Q: The target is the ECF RNA polymerase sigma factor SigR: MNSREPLRIDNAALIQAGFRYALSLTHHTHDAEDLIQQACMKILRAKGTLVSKSYLFTTIRNQFIDAGRCRSESQAPEGSVESLAEEVTNHVLTVDRRLDMEQVLDCLRTEEREALFLNCVEGYTASEIAEITGQPRGTVLSHLSRARKRLQQARSMQDQVETR

The starting design is an 87-residue minibinder: SSEEEEEEEEAYEEQERELKDTIQSAEEAIEKRRKSGKDNELVNILKRLLRKLKRLLKKVQRKEFDPEVWKSVQKYPYYAVIIIKVI

Predicted structure:
């Protein structure tokens, strides 16, 4: 694939891509802002400049995991926060109401949303995603497959209810 | 004018280009579904997205940036790509 080099243009372009990746992980705008800011500060302290998109994404992901571990260590969070957020989201949605574009992605798990972003928005192959995330390529393929299936099932259930 | 102003202008042009491309993709997705006569709920979602993208494009063209505009410029094309390509 021949495309323009984003890095020439483009601390702004790199930060934009980083924010979107952070948003795919957190599914929450404020948390994504904090995550990209922390990742960029870490890179700038270590390297003096932003290096590459893949380095930035790996840094963002590591920071996301570390933040999740810190929050988890005080309590066993077995789905409690995610379950509450999911319940609130479902309560807002009704059969006859239009879906918010953000709520379309609520059915996805974090790793599924991450993989879909990296593949569909950023255009990475499964092998490239595996390098960024540190996951086996087969795991990445499984996340992509489940993500697409969940979105299509959510759409089909919406249509079936409306159709009867 | 400085090199910083030139660099900032190029960033605005790139954001404008991305928004225009996203708008075109959404319009094509709506038209494709109208021809099939299916997915009225999805068409309504795409139409709401399209209105937001067009409003946002006008703000970018006027160089009217505040933090909420900047966040919207990041979020809406990302969501649009997922919705259009996956559904």
């Amino acid at each position: 694939m021949n495309s323009r080099e984003p890095l020439r243009i483009d601390n702004a372009a790199l930060i934009q891509a980083g924010f979107r990746y952070a948003l795919s992980l957190t599914h929450h705008t404020h948390d994504a802002e904090d995550l990209i800011q922390q990742a960029c500060m870490k890179i700038l302290r270590a390297k003096g400049t932003l290096v590459s998109k893949s380095y930035l994404f790996t840094t963002i992901r590591n920071q996301f995991i570390d933040a999740g571990r810190c929050r988890s260590e005080s309590q066993a969070p077995e789905g409690s926060v995610e379950s509450l957020a999911e319940e609130v989201t479902n309560h807002v949605l009704t059969v006859d109401r239009r879906l918010d574009m953000e709520q379309v992605l609520d059915c996805l798990r974090t790793e599924e949303r991450e993989a879909l972003f990296l593949n569909c928005v950023e255009g990475y192959t499964a092998s490239e995603i595996a390098e960024i995330t540190g996951q086996p390529r087969g795991t990445v393929l499984s996340h992509l497959s489940r993500a697409r299936k969940r979105l299509q099932q959510a759409r089909s259930m919406q249509d079936q209810v409306e159709t009867r | 004018s400085s090199e910083e102003e030139e660099e900032e202008e190029e960033a605005y042009e790139e954001q404008e280009r991305e928004l225009k491309d996203t708008i075109q993709s959404a319009e094509e997705a709506i038209e494709k579904r109208r021809k099939s006569g299916k997915d009225n709920e999805l068409v309504n979602i795409l139409k709401r997205l399209l209105r937001k993208l067009k409003r946002l494009l006008k703000k970018v063209q006027r160089k009217e940036f505040d933090p909420e505009v900047w966040k919207s410029v990041q979020k809406y094309p990302y969501y649009a790509v997922i919705i259009i390509k996956v559904i």

Where do they meet?

A: Mostly along the binder's third helix, which lies against a largely helical target surface including Phe19, Arg20, Leu23, Met101, Glu102, Leu105 and Val121. Every structure and binding outcome here is computed from a modeled interface, not measured.

Q: On the binder, take glycine in place of Asp39, glutamate in place of Tyr76 and arginine in place of Tyr79. Asp39, in a loop, pairs with target Arg155. Both third-helix tyrosines touch target Met101, with Tyr79 also reaching Glu102 and Leu105. Does the target get a stronger partner?

A: No, a weaker one is predicted. The binder shifts, and although Arg79 pairs with target Asp106, Gly39 loses the salt bridge and Glu76 sits near target Glu102. Repulsion and lost packing may both contribute.

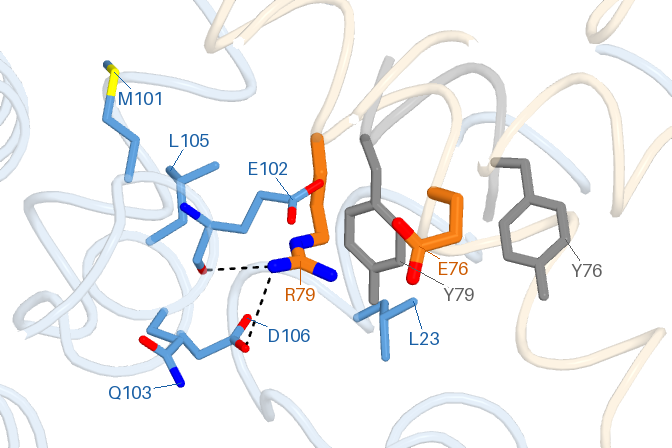
Arginine in place of Tyr79 and glutamate in place of Tyr76, with old side chains gray, new ones orange and target residues, including Met101, Glu102 and Asp106, blue. Throughout, dashed lines are the polar contacts of just the one model drawn; the description keeps to bonds found in a majority of the models.

Q: Arg48, in the binder's second helix, has no stable contact. Would tyrosine in its place make it bind any differently?

A: Yes, more weakly, by prediction. Tyr48 rests against target Leu99 and Met101, so the added contact does not explain the loss.

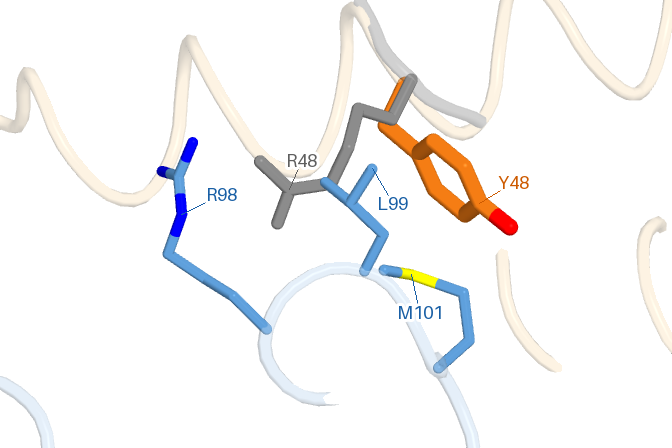
Tyrosine in place of Arg48, near target Arg98, Leu99 and Met101.

Q: In the third helix, Gln74 touches target Gln16, Phe19 and Arg20, Lys75 meets target Leu23 and Glu102, and Pro77 grazes target Arg20. What happens with leucine in place of Gln74, proline in place of Lys75 and tryptophan in place of Pro77?

A: Predicted binding decreases sharply. Trp77 reaches target Arg20 and Val121, but the binder moves and the Glu102 salt bridge disappears. Proline may distort the helix, though its effect is not isolated.

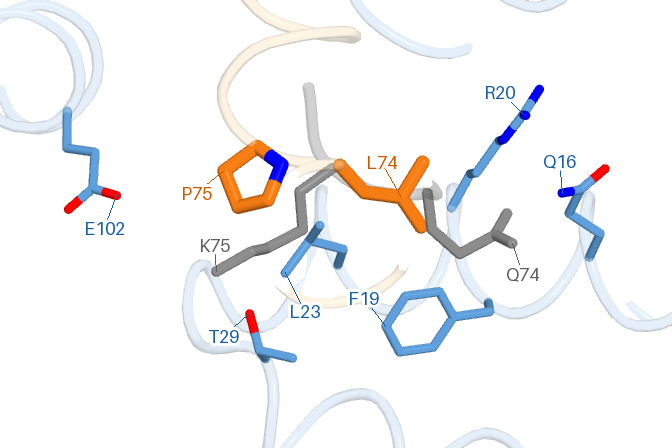
Leucine in place of Gln74 and proline in place of Lys75, near target Phe19, Arg20, Leu23 and Glu102.

Q: Binder Leu49 touches target Met101, and the backbones of Val73 and Gln74 hydrogen-bond to target Arg20. Should isoleucine in place of Leu49, with phenylalanine in place of both Val73 and Gln74, enhance or reduce affinity?

A: It is expected to reduce it greatly. Ile49 and Phe74 keep the old contacts, while Phe73 loses its hydrogen bond. That hardly accounts for so large a drop.

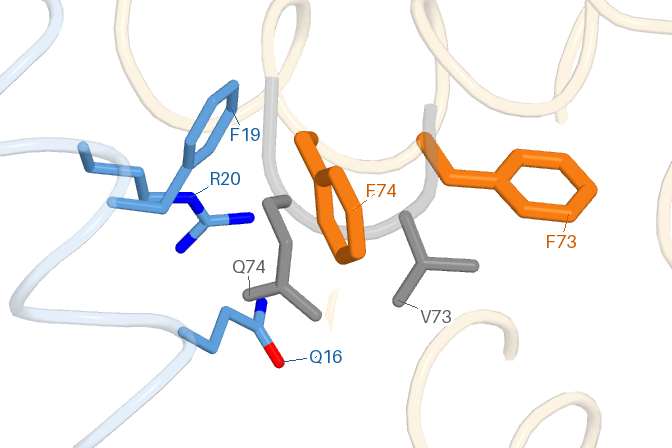
Phenylalanine in place of Gln74 and Val73, near target Gln16, Phe19 and Arg20.

Q: Does leucine in place of Tyr76, which leans on target Met101, improve affinity?

A: No, predicted affinity is steady, and the starting design remains the current lead. Leu76 makes no lasting contact, suggesting that this ring is dispensable.

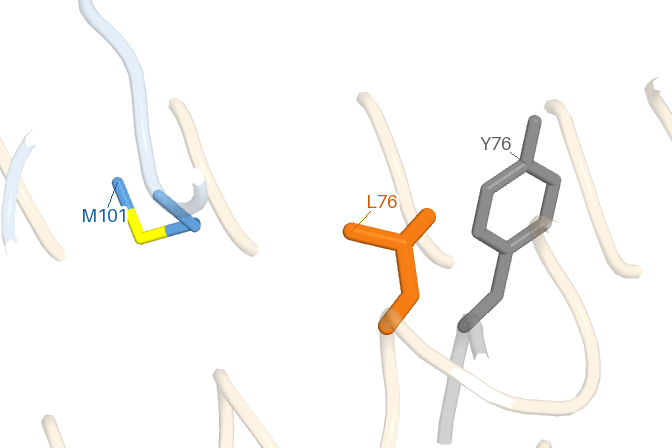
Leucine in place of Tyr76, near target Met101.

Q: What's the verdict on proline in place of Arg48, leucine in place of Val73 and threonine in place of Val81? Arg48 has no regular partner, Val73 bonds to target Arg20, and Val81 touches target Val121.

A: Indifferent: no real change is predicted, and none is kept. Leu73 retains the backbone bond and Thr81 the packing, which may be why they are tolerated.

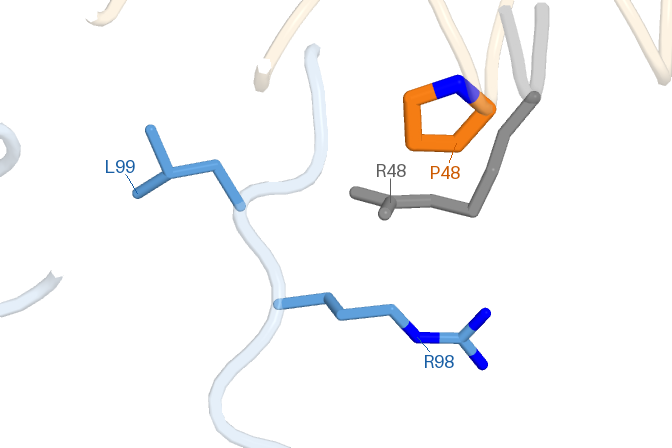
Proline in place of Arg48, near target Arg98 and Leu99.

Q: Take leucine in place of Gln74, methionine in place of Tyr79 and lysine in place of Ile87. The first two sit against the target's Phe19 and Met101 patches, and terminal Ile87 touches target Arg155. Is this a stronger partner?

A: No, a weaker one in the model. Leu74 keeps its contacts and the Lys87 backbone bonds to target Gln152, but Met79 misses target Met101. Losing the ring is one possible cause.

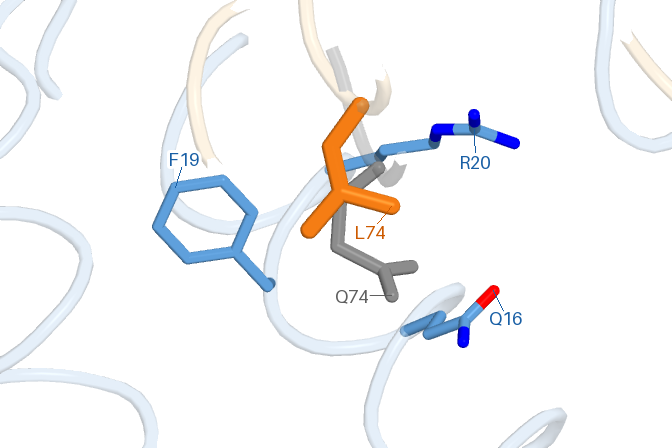
Leucine in place of Gln74, near target Gln16, Phe19 and Arg20.

Q: Would the design bind differently with phenylalanine in place of the unengaged Arg48?

A: Yes, it is predicted to bind more weakly. Phe48 only brushes target Leu99 and Met101. Since tyrosine also loses ground, aromatic rings seem ill suited to this position.

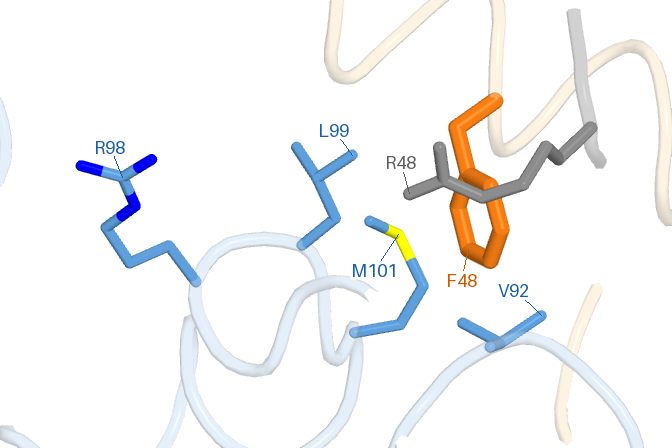
Phenylalanine in place of Arg48, near target Arg98, Leu99 and Met101.

Q: What happens with alanine in place of Leu42, glutamate in place of Arg48 and valine in place of Tyr79? Leu42 grazes target Arg155, Arg48 is free, and Tyr79 spans target Met101, Glu102 and Leu105.

A: Computed binding decreases. Ala42 and Glu48 gain nothing, Val79 no longer reaches Glu102, and bonds to target Arg20 and Glu33 vanish elsewhere. Valine may be too small, but the mutations cannot be separated.

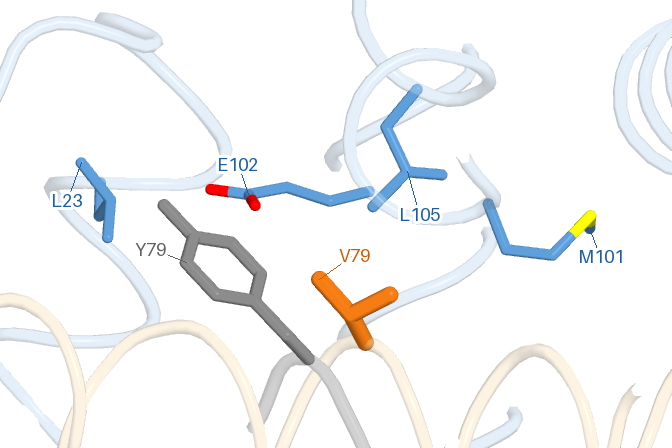
Valine in place of Tyr79, near target Met101, Glu102 and Leu105.

Q: Tyr12, in the binder's first helix, has no lasting target contact. Is arginine in its place expected to enhance or reduce affinity?

A: It is expected to enhance it, and this becomes the current lead. Arg12 has no lasting contact either. Binder Trp70 now meets target Ile15, but the cause of the gain is unclear.

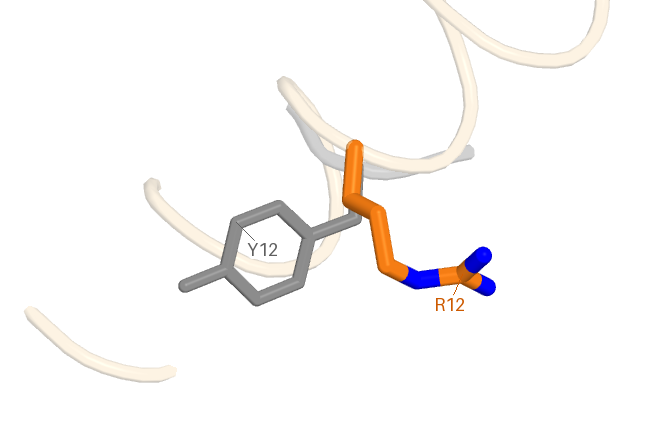
Arginine in place of Tyr12, with no target residue close enough to draw.

Q: Does affinity improve with threonine in place of Gln15, histidine in place of Glu18 and lysine in place of Val86? Gln15 skims target Gln16, Glu18 pairs with target Arg20, and Val86 lies against target Arg148 and Leu151.

A: No, predicted affinity drops steeply. The binder cannot be placed reliably, so its new contacts are unknown. Removing a salt bridge or putting a positive charge beside Arg148 could be responsible.

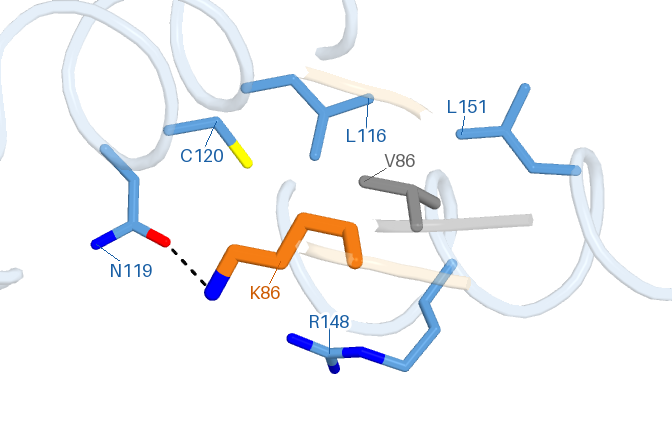
Lysine in place of Val86, with target Leu116, Arg148 and Leu151.

Q: What's the verdict on glutamate in place of Arg17, a first-helix residue with no stable target contact?

A: Indifferent, by prediction, so it is not kept. Glu17 also stays off the target, which probably explains why reversing the charge matters little.

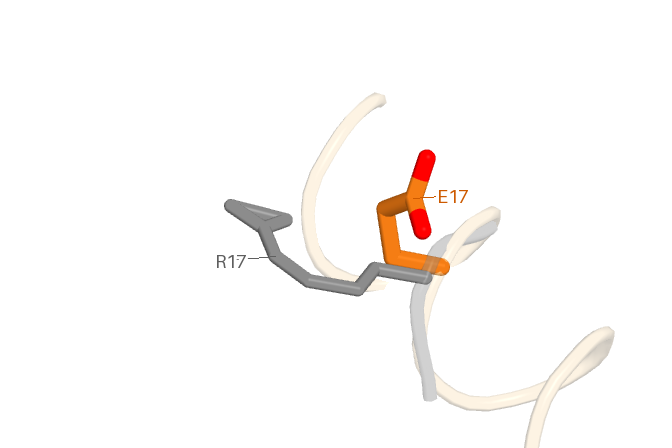
Glutamate in place of Arg17, with no target residue close enough to draw.

Q: Does glutamine in place of Asn44, likewise unengaged but in the second helix, give the target a stronger partner?

A: Yes, a stronger one is predicted, and it joins Arg12 in the current lead. Gln44 has no steady contact, but binder Glu10, Glu41 and Leu42 gain packing against target Ile9, Leu99 and Leu151 respectively, while Asp39 loses its salt bridge. Glutamine suits helices better than asparagine, so the effect may be indirect.

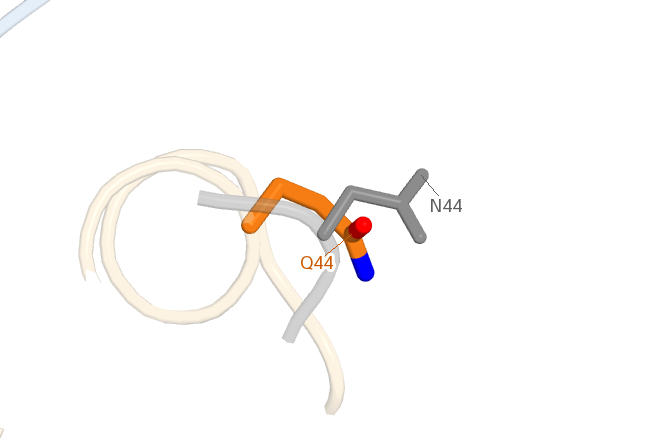
Glutamine in place of Asn44, with no target residue close enough to draw.

Q: Binder Gln74 now hydrogen-bonds to target Gln16, besides touching Phe19 and bonding to Arg20 through its backbone. Would aspartate in its place bind any differently?

A: No, essentially no differently in the model, and the current lead stands. Asp74 preserves those interactions, so a shorter polar side chain appears sufficient.

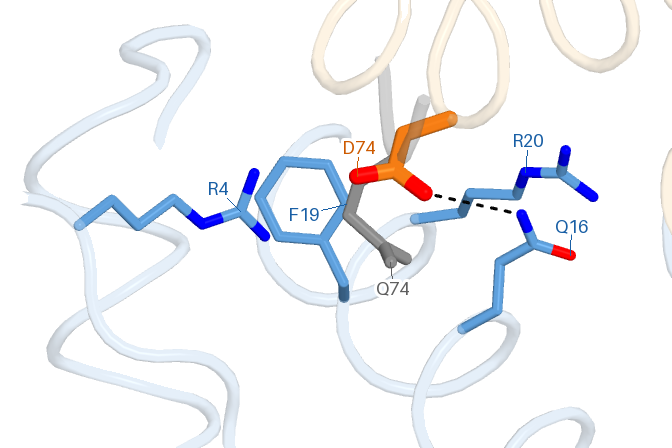
Aspartate in place of Gln74, near target Gln16, Phe19 and Arg20.

Q: Binder Tyr79 covers target Met101, Glu102 and Leu105, and now hydrogen-bonds to Glu102 as well. What happens with glutamate in its place?

A: Predicted binding decreases greatly. The binder shifts, and Glu79 retains only Leu105. This mutation isolates the position: the likely cost is trading a broad ring for a negative charge beside nonpolar residues and another glutamate.

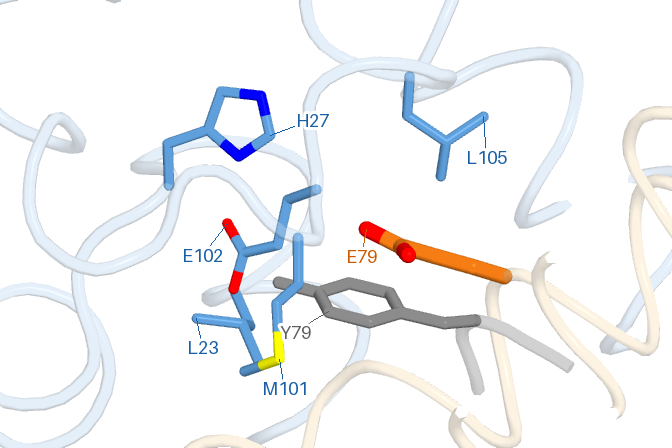
Glutamate in place of Tyr79, near target Met101, Glu102 and Leu105.

Q: Take isoleucine in place of Glu14, phenylalanine in place of Pro77 and lysine in place of Val81. Glu14 has no stable contact, Pro77 grazes target Arg20, and Val81 touches target Val121. Enhancing or reducing?

A: Expected to be enhancing, and all three are kept. Ile14 meets target Ala13, Phe77 lies against Arg20, and Lys81 still touches Val121. Binder Trp70 gains packing too, although the backbone bonds to Arg20 go. Added nonpolar contact and removal of a helix proline may help, but no single mutation can be credited.

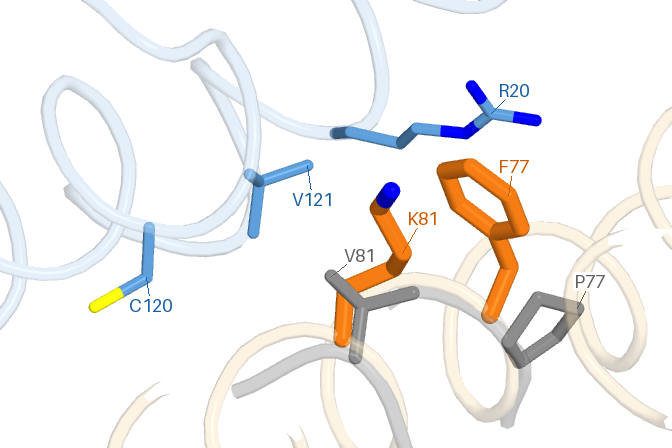
Lysine in place of Val81 and phenylalanine in place of Pro77, near target Arg20, Cys120 and Val121.

Q: Which design comes out best?

A: The one carrying Arg12, Ile14, Gln44, Phe77 and Lys81: SSEEEEEEEEAREIQERELKDTIQSAEEAIEKRRKSGKDNELVQILKRLLRKLKRLLKKVQRKEFDPEVWKSVQKYFYYAKIIIKVI

It is predicted to bind far better than the start, with a confidently modeled interface.

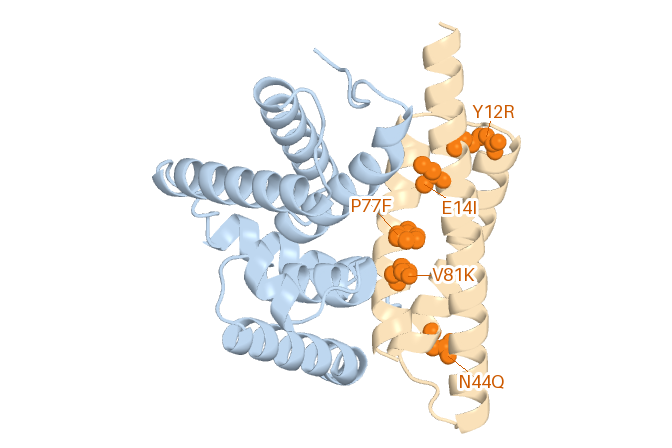
The final complex, with the target pale blue, the binder pale orange and side chains that differ from the start as orange spheres.

Q: What does this target want from a binder?

A: The predictions favor a helix with an aromatic and aliphatic face. Binder Tyr79 covers target Met101, Glu102 and Leu105, and every step replacing it fares worse, though only glutamate is tested alone. Binder Trp70 sits on target Phe19, Tyr78 on target Leu23 and Phe117, Ile82 and Ile83 on target Met101, and Val86 on target Leu151. Around them, binder Glu18, Lys71 and Lys75 form salt bridges with target Arg20, Glu33 and Glu102 respectively. These roles rest mainly on modeled contacts.

On the binder, position 74 accepts glutamine or aspartate, and 76 needs no ring. Ile14, Phe77 and Lys81 are favored as a set, and Arg12 and Gln44 help without steady target contact. The predictions argue against aromatics at 48 and glutamate at 79 and, less certainly because they come with other mutations, against proline at 75, phenylalanines at 73 and 74, and losing Glu18 while putting lysine at 86.